Student: The target is a bacterial DUF2007 domain-containing protein, possibly just one domain of it.

Target sequence: MLKAVTLAEIEKIFTVIERHGLSREAVVIPLRPAAPGTVNMLANGKLEIVVDSQVPIDDWLATLDANITALMAEDGKR

Starting antibody Fv: VH: EVQLQQSGAELVKAGASVKLSCPASGLSSTQAYMHWVKQRPEQGLEWIGRIRPNNGETKFDPKFQGKATITADTSSNTAYLQLSSLTSEDTAVYYCARQHIAGFKYWGQGTTLTVSS VL: DIQMTQSSSSFSVSLGDRVTITCKATEDVEGLVAWYQQKPGSAPRLLISGAKKLQTGVPSRFSGSGSGKDYTLSITSLQTEDVATYYCQQNDDDPVTFGGGTKLEIK

Co-folded model of the target and the binder:
């Protein structure tokens, strides 16, 4: 049975990305989750956030936050 | 601290080709693109194209198709811009830039190319 | 191709001014707009990415706003080091395009 990303999950993801100073327009969240979930930078500079299909969203948000932090490491540290 | 140290100024005759280099240091991400940008004297910024260094995929502004070739050498973390059939319109400063979230975060100092007749 | 139009090629400004530079795209660019500062002899410096994200090390007197086709860079309380040329850029659709630039000059 295919499970789609819910609006509630999307809102929680937006809270995380906004803490990093990103607008909602800067992300793409495919409705089909995957194992494992991923964060990738697209050629146009948007972040693609593929929600993890096997980890409950509240547990996965910490992983998401860490992945965004690592991806943005070149942006402002040092 | 990402640093892009571009090759030095070039004086080249019309009709020839030139290859400009952009060695990079301090890279910590494998997902970033490298871009080349042209700026003619007293003019604005003009995007030439980009490369994804890990797989060599490129994209160009159609205006530079056939004029520009972009390559990368991952063993040396260097991107290259080759310009062919040079004319006076190619006289410009050429920048390399490393893309980060919807913007070019790190820029080289620019390479001045002068095309003489 | 998406064209980026900056409304003015230059502004005469005074220290302490609030300065607003606007940039209009021919198509919706979904907030994938960056702003750059360039001083003579130097490479452009990224100030704002994603329309609104202030880059580390950029003074808080700079801010970005906008959505759709209309984007704005604002400088509150202009300082001498802010005298430069400012470019907007979209990277929503290839080819990547820049605005024509807006030069700030002291009165």
């Amino acid at each position: 049975m295919l499970k789609a990303v819910t609006l509630a999950e999307i809102e929680k993801i937006f809270t995380v990305i906004e803490r990093h100073g990103l607008s909602r327009e800067a992300v793409v969240i495919p409705l089909r989750p995957a194992a494992p979930g991923t964060v990738n930078m697209l050629a146009n500079g948007k972040l693609e956030i593929v929600v993890d299909s096997q980890v409950p969203i509240d547990d996965w948000l910490a992983t998401l936050d860490a992945n965004i932090t690592a991806l943005m490491a070149e942006d402002g540290k040092r | 601290e990402v640093q892009l140290q571009q090759s030095g100024a070039e004086l080249v005759k019309a009709g020839a080709s030139v290859k400009l280099s952009c060695p990079a240091s301090g890279l910590s991400s494998t997902q970033a693109y490298m871009h080349w940008v042209k700026q003619r004297p007293e003019q604005g910024l003009e995007w030439i194209g980009r490369i994804r260094p890990n797989n060599g995929e490129t994209k160009f502004d159609p205006k530079f198709q056939g004029k520009a070739t972009i390559t990368a050498d991952t063993s040396s973390n260097t991107a290259y811009l080759q310009l062919s059939s040079l004319t006076s319109e190619d006289t410009a400063v050429y920048y390399c830039a490393r893309q980060h979230i919807a913007g070019f975060k790190y820029w080289g100092q620019g390479t001045t190319l002068t095309v003489s007749s | 191709d998406i064209q980026m139009t900056q409304s003015s090629s230059s502004f005469s400004v005074s220290l302490g001014d609030r300065v607003t530079i606007t940039c209009k795209a021919t198509e919706d660019v979904e907030g994938l707009v960056a702003w750059y500062q360039q001083k003579p002899g130097s490479a452009p410096r990224l100030l704002i990415s994603g329309a609104k994200k202030l880059q580390t090390g950029v003074p808080s007197r700079f801010s970005g706003s906008g959505s759709g086709k209309d984007y704005t860079l604002s400088i509150t309380s202009l300082q001498t080091e802010d005298v430069a040329t400012y470019y907007c850029q979209q990277n929503d659709d290839d080819p990547v395009t820049f605005g024509g630039g807006t030069k700030l000059e002291i009165k």

Where is the site?

Tutor: It spans helical residues around Glu25 and Glu74, strand residues around Met41 and Lys46, and nearby loops. Numbering is sequential along each chain. All structures and binding changes here are model predictions, not observations. Each design is compared with the reference, the best so far, initially the starting Fv.

Student: In what direction would heavy-chain histidine in place of Leu27 and lysine in place of Arg50 move predicted binding?

Tutor: Downward. Neither this design nor the reference settles reliably on the target, so contacts cannot explain it.

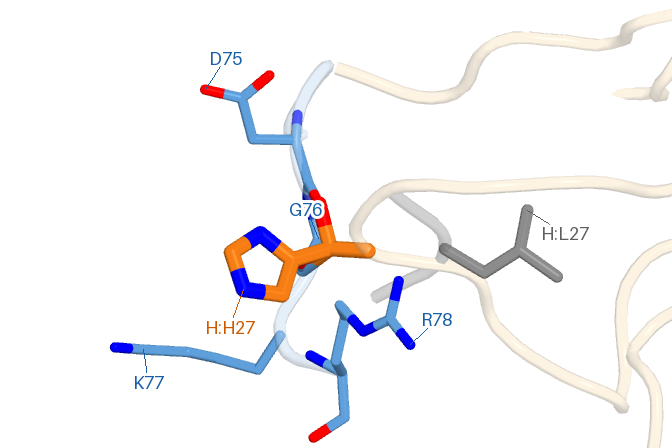
Heavy-chain histidine in place of Leu27 near target Asp75 and Lys77, old binder overlaid on the new pose, with old side chains gray, new ones orange and target residues blue. Throughout, dashed lines are the polar contacts of just the one model drawn; the text counts only contacts that most of the models share.

Student: Which way does predicted affinity move with histidine in place of heavy-chain Tyr33 and aspartate in place of light-chain Asn91?

Tutor: Downward. There is again no trustworthy pose to interpret.

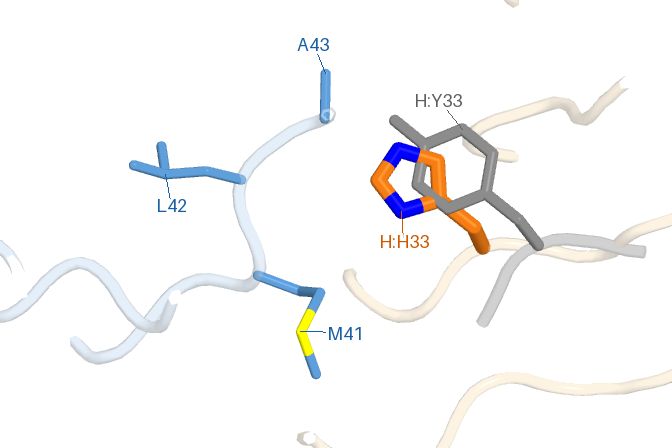
Heavy-chain histidine in place of Tyr33, near target Met41, Leu42 and Ala43.

Student: Are arginines in place of heavy-chain Tyr106 and light-chain Leu32 beneficial, detrimental or neutral?

Tutor: Detrimental, the model says. Both add positive charge, but with placement still uncertain, the cause is unclear.

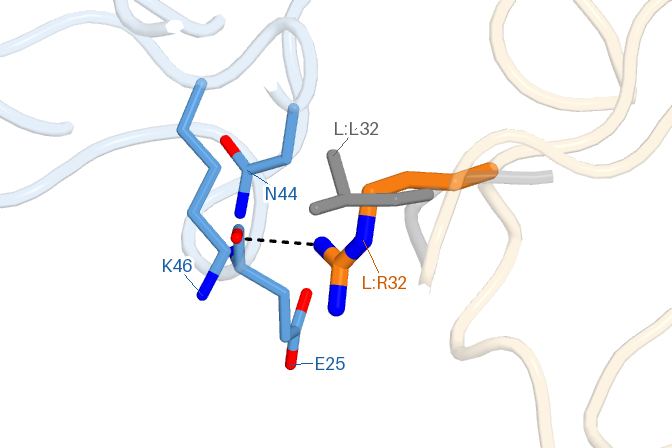
Light-chain arginine in place of Leu32, near target Glu25, Asn44 and Lys46.

Student: With glutamine in place of heavy-chain His100 and phenylalanine in place of light-chain Gly31, is less affinity retained?

Tutor: No, it is predicted to hold more, and becomes the reference. A credible pose emerges: Gln100 hydrogen-bonds to and rests against target Glu74, while Phe31 offers target Glu25 a ring where glycine has no side chain. Either could be responsible.

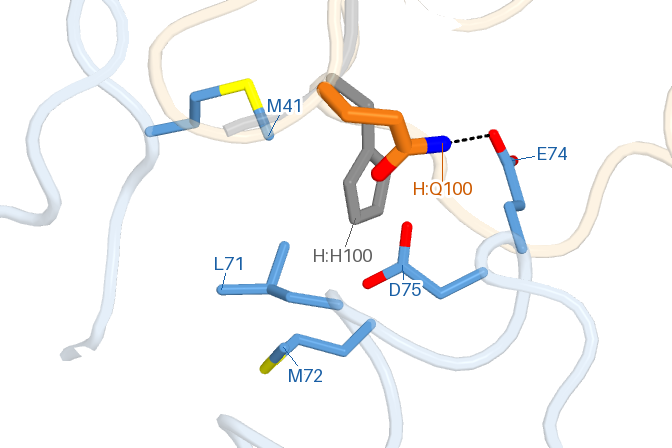
Heavy-chain glutamine in place of His100, near target Met41, Glu74 and Asp75.

Student: Verdict on heavy-chain leucine in place of Gln99 and methionine in place of Ala102?

Tutor: Beneficial in the model, so both carry forward. Leu99 trades a hydrogen bond to target Ala43's backbone for packing on Met41 and Gly45. Met102 keeps alanine's backbone bond to target Gly45 and adds packing there and on Ala26 and Lys46. Nonpolar burial plausibly outweighs losing the bond from heavy-chain Gln100 to Glu74 and the salt bridge from light-chain Glu30 to Lys46.

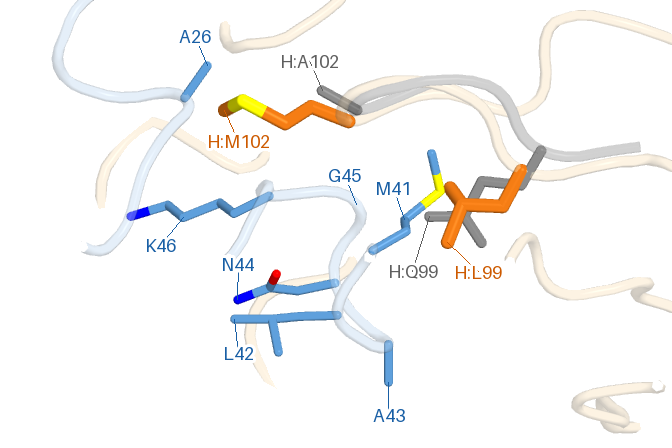
Heavy-chain leucine in place of Gln99 and methionine in place of Ala102, near target Ala26, Met41 and Gly45.

Student: Where does binding go with heavy-chain asparagine in place of Ser29, methionine in place of Ile101 and isoleucine in place of Met102, plus light-chain arginine in place of Leu32?

Tutor: Sharply downward in the prediction, leaving no dependable pose. In the reference, Ile101 lies against target Leu22 and Leu47, and Leu32 against Asn44 and Lys46. Reshaping hydrophobic contacts or putting arginine beside lysine could hurt, but neither is isolated.

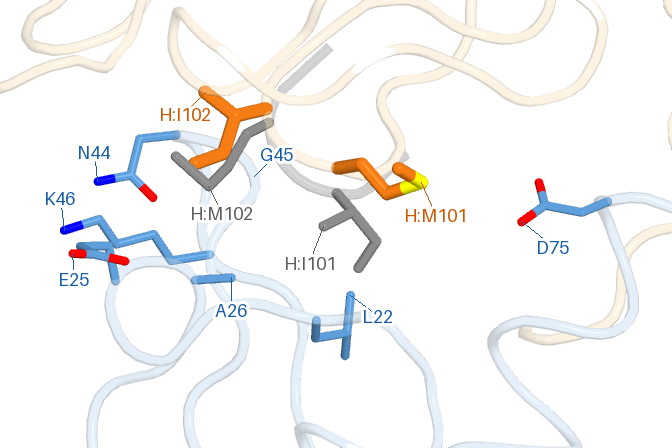
Heavy-chain isoleucine in place of Met102 and methionine in place of Ile101, overlaid on the reference pose near target Leu22 and Lys46.

Student: Which way does affinity move with light-chain aspartate in place of Glu30 and leucine in place of Val33?

Tutor: Nowhere much, by prediction; the reference stays. Asp30 gains a salt bridge with target Lys46, heavy-chain Gln100 regains its Glu74 bond, and position 33 stays out of contact. Perhaps these polar pairings barely repay the cost of displacing water.

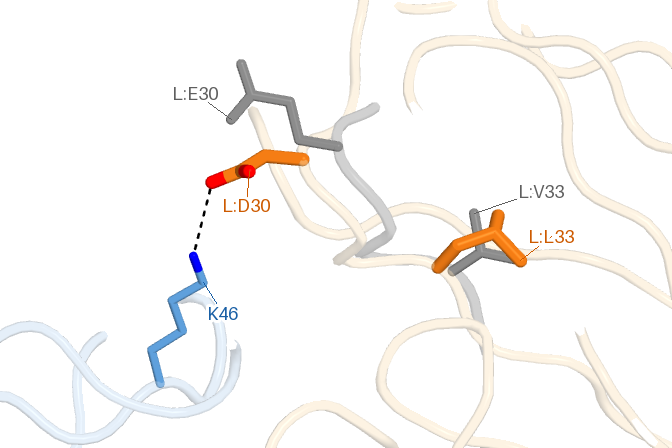
Light-chain aspartate in place of Glu30 and leucine in place of Val33, with target Lys46.

Student: Which label fits leucines in place of heavy-chain Gln31 and Gln100?

Tutor: Detrimental, as computed. Position 31 only grazes the target either way. Leu100 presses on target Glu74 and Asp75, which glutamine merely brushes, but cannot hydrogen-bond through its side chain, probably a poor match for carboxylates.

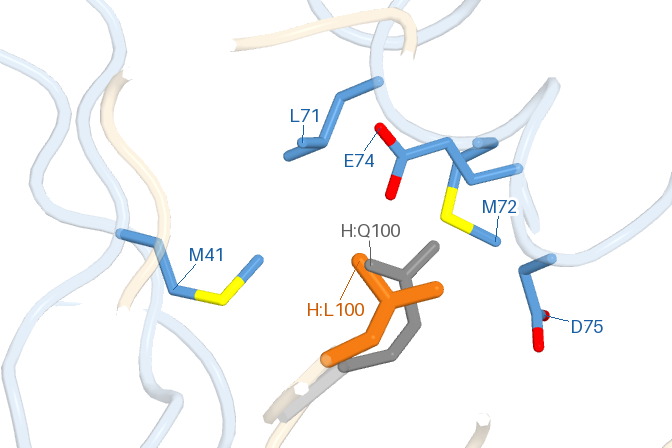
Heavy-chain leucine in place of Gln100, near target Glu74 and Asp75.

Student: Is less affinity retained with valine in place of heavy-chain Ile101 and glutamate in place of light-chain Leu32?

Tutor: Yes, less is predicted. Val101 still meets target Leu22 and Leu47 and adds Met72, while Glu32 keeps leucine's partners and hydrogen-bonds to target Asn44. These gains don't explain the decline; a smaller hydrophobe or a partly buried charge might.

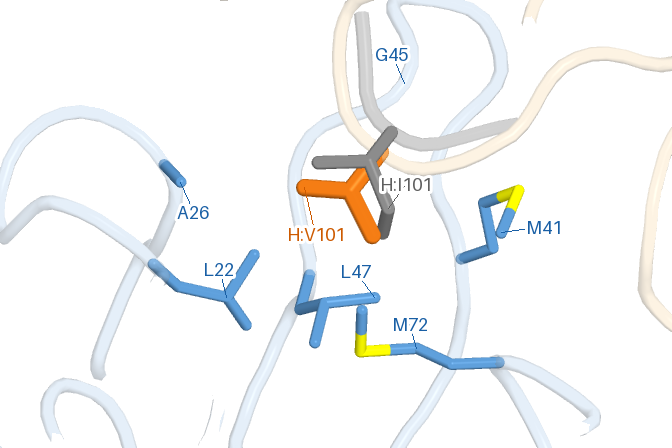
Heavy-chain valine in place of Ile101, near target Leu22, Leu47 and Met72.

Student: Verdict on heavy-chain serine in place of Tyr33 and leucine in place of Arg98?

Tutor: Strongly detrimental in the model. Ser33 bonds to target Ala43's backbone but gives up the ring's packing on Leu42 and Ala43. Leu98 forfeits the salt bridge with target Glu74. Both losses may matter, as may light-chain Glu30 approaching the similarly charged target Glu25.

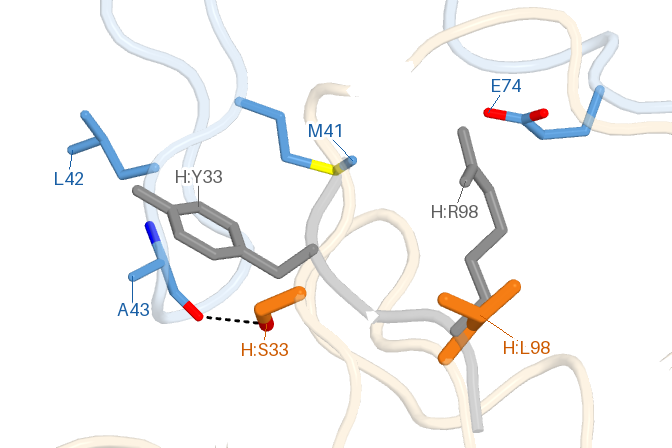
Heavy-chain serine in place of Tyr33 and leucine in place of Arg98, near target Leu42, Ala43 and Glu74.

Student: In what direction would heavy-chain histidine in place of Leu27 and proline in place of Tyr33 move binding?

Tutor: Far downward, the model predicts, and the pose becomes uncertain. The reference's Leu27 only skims target Glu74, so I suspect proline, which removes the ring covering target Leu42 and Ala43 and constrains the backbone.

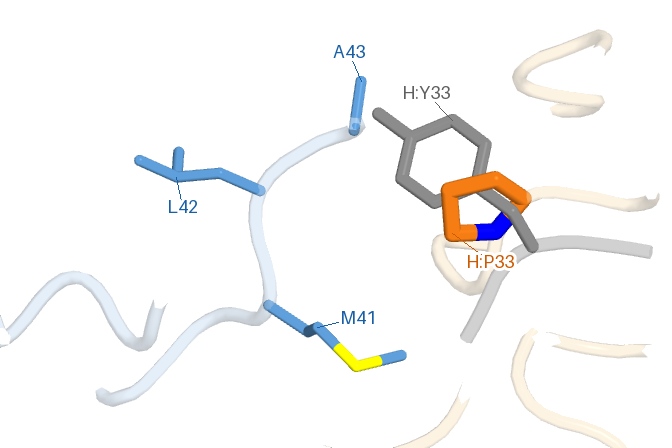
Heavy-chain proline in place of Tyr33, near target Leu42 and Ala43.

Student: Which way does affinity move with heavy-chain asparagine in place of Ser28, arginine in place of Gln31 and lysine in place of Asn54, plus light-chain valine in place of Leu32?

Tutor: Upward, by prediction, making this the reference. Arg31's long side chain lies on target Leu71, where glutamine only brushes the Met41 region. Asn28 loses serine's bonds to target Ala70 and Glu74, and position 54 remains out of contact. Val32 keeps target Asn44 but releases Lys46, possibly making room, as light-chain Glu30 now bonds to Lys46 through its backbone and Phe31 meets Glu25. The credit cannot be divided.

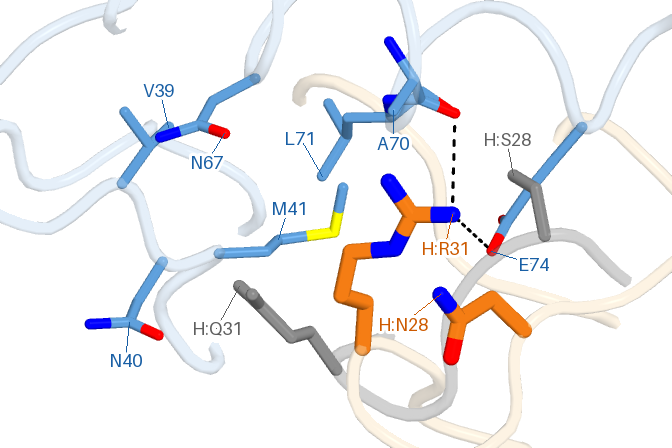
Heavy-chain arginine in place of Gln31 and asparagine in place of Ser28, near target Ala70, Leu71 and Glu74.

Student: How would you label heavy-chain lysine in place of Tyr33, tyrosine in place of Arg50 and serine in place of Arg98, plus light-chain tyrosine in place of Asn91?

Tutor: Severely detrimental in the prediction, with no convincing pose. Tyr33's ring and Arg98's charge go again. So does Asn91, whose small amide suits its place against target Asn44, bonded to Ala43's backbone. Any of these could contribute.

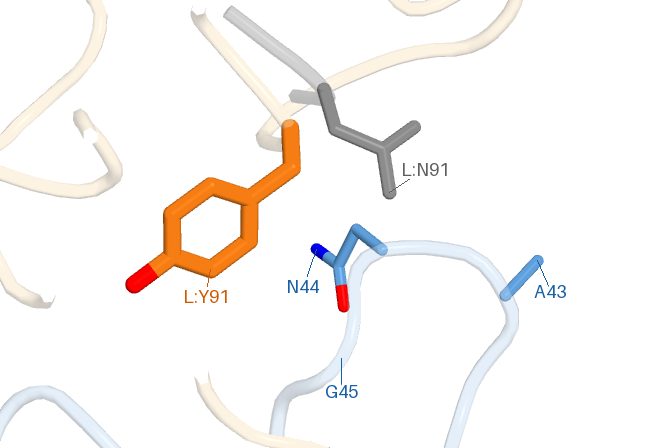
Light-chain tyrosine in place of Asn91, overlaid on the reference pose near target Ala43 and Asn44.

Student: Is less affinity retained with heavy-chain phenylalanine in place of Tyr33, valine in place of Met102 and asparagine in place of Tyr106, plus light-chain glutamine in place of Glu30?

Tutor: Yes, the model expects less. Phe33 preserves the ring's packing, but shorter Val102 misses target Ala26, and Asn106 loses tyrosine's packing on Glu74 and bond to Asp75's backbone. Gln30 drops the bond to target Lys46. Those losses seem likelier causes than phenylalanine.

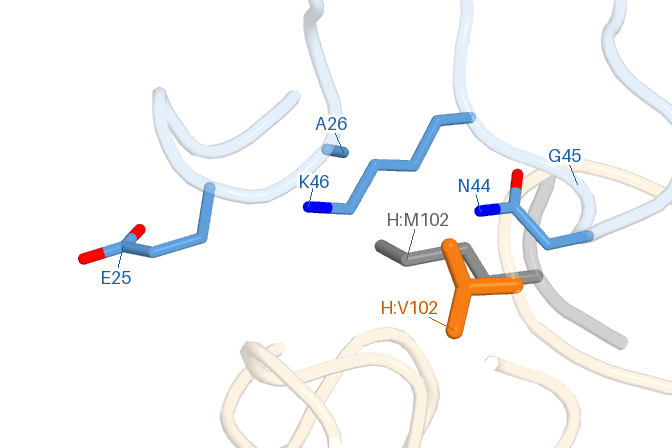
Heavy-chain valine in place of Met102, near target Ala26, Gly45 and Lys46.

Student: Verdict on light-chain leucine in place of Val33 and arginine in place of Lys53?

Tutor: Neutral, as modelled, so neither is kept. Position 33 again makes no lasting contact. Arg53 exchanges lysine's bond to target Gly21's backbone for glancing contact with Gly21, Leu22 and Met72, and heavy-chain Arg31 leaves Leu71, apparently at little cost.

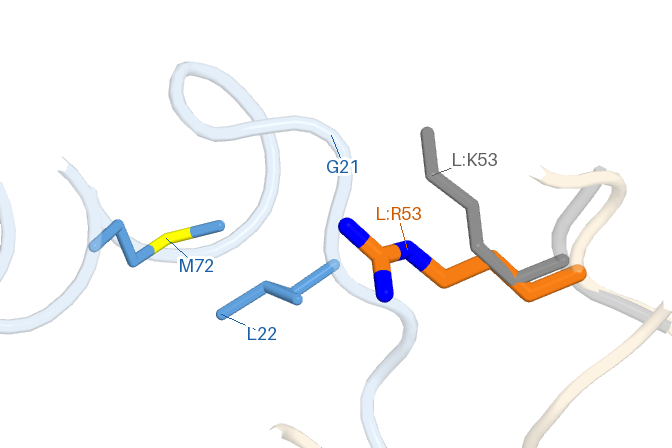
Light-chain arginine in place of Lys53, near target Gly21, Leu22 and Met72.

Student: Where would heavy-chain phenylalanine in place of Leu99 and glutamine in place of Met102 move binding?

Tutor: Steeply downward, by prediction, with no reliable placement. A ring may crowd target Met41 and Gly45, where leucine fits, and an amide may poorly replace methionine's nonpolar contact with Ala26.

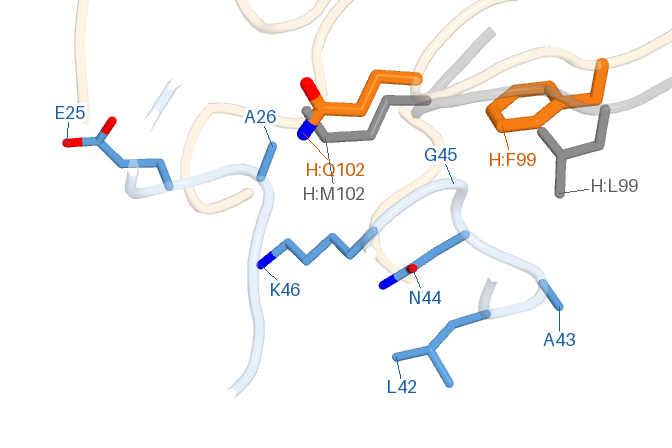
Heavy-chain glutamine in place of Met102 and phenylalanine in place of Leu99, near target Ala26 and Gly45.

Student: Which way does affinity move with phenylalanine in place of heavy-chain Ser29 and arginine in place of light-chain Lys53?

Tutor: Upward in the model, and this becomes the reference. Arg53 now gives up target Gly21 to lie on Leu22 and form a salt bridge with Asp75. Heavy-chain Val2 and Gly26 engage target Lys77, though Arg52 loses its bond to Met41's backbone. Position 29 makes no steady contact before or after, but since Arg53 brings no gain alongside light-chain Leu33, Phe29 may help indirectly by reshaping its loop.

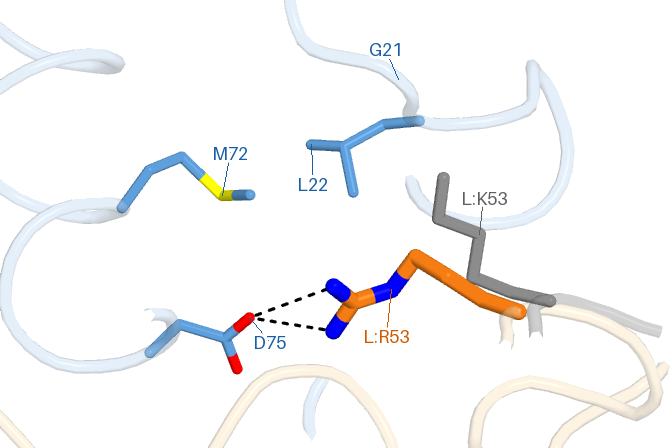
Light-chain arginine in place of Lys53, near target Leu22 and Asp75.

Student: Which label suits heavy-chain tryptophan in place of Arg52 and phenylalanine in place of Ile101?

Tutor: Detrimental, the prediction says. Trp52 loses arginine's faint contact with target Met41. Phe101 keeps target Leu22, Leu47 and Met72 and adds Met41, Leu71 and Asp75, but heavy-chain Leu99 loses Met41 and Ala43, and Gln100 its bond to Asp75's backbone. The ring may displace its neighbors.

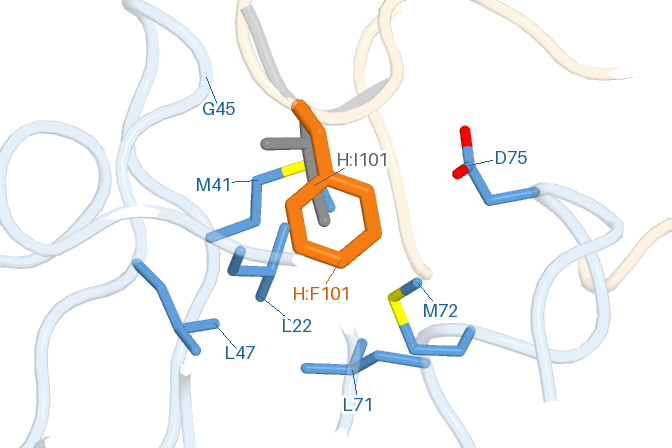
Heavy-chain phenylalanine in place of Ile101, near target Leu22, Met41, Leu47 and Met72.

Student: Which design is best overall?

Tutor: The one that adds heavy-chain Phe29 and light-chain Arg53, with a confident interface and far better predicted binding than the start. It also inherits heavy-chain Asn28, Arg31, Lys54, Leu99, Gln100 and Met102, and light-chain Phe31 and Val32.

Its sequence: VH: EVQLQQSGAELVKAGASVKLSCPASGLNFTRAYMHWVKQRPEQGLEWIGRIRPKNGETKFDPKFQGKATITADTSSNTAYLQLSSLTSEDTAVYYCARLQIMGFKYWGQGTTLTVSS VL: DIQMTQSSSSFSVSLGDRVTITCKATEDVEFVVAWYQQKPGSAPRLLISGAKRLQTGVPSRFSGSGSGKDYTLSITSLQTEDVATYYCQQNDDDPVTFGGGTKLEIK

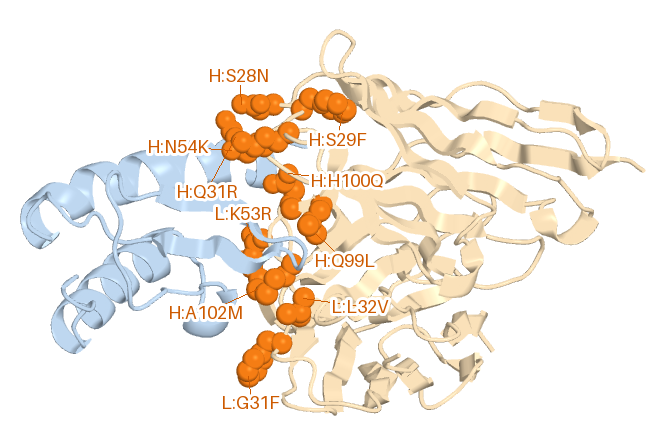
The final complex, target pale blue and binder pale orange, with side chains differing from the start as orange spheres.

Student: What does this target want from a binder?

Tutor: With the caveat that substitutions come in groups, the predictions favor an aliphatic heavy-chain core: Leu99 on target Met41 and Gly45, Ile101 on Leu22, Leu47 and Met72, and Met102 reaching Ala26. Around it they favor a ring at heavy-chain 33 over target Leu42 and Ala43, and charged or hydrogen-bonding partners for acidic Glu74 and Asp75: heavy-chain Arg98, Gln100 and Tyr106, and light-chain Arg53. Light-chain Phe31 covers target Glu25, while compact Val32 and Asn91 meet Asn44.

They disfavor designs that remove heavy-chain 33's ring or 98's charge, put aromatics at 99 or 101, shorten Met102 or make it polar, or place a charge at light-chain 32. Extra contacts alone do not ensure better predicted binding.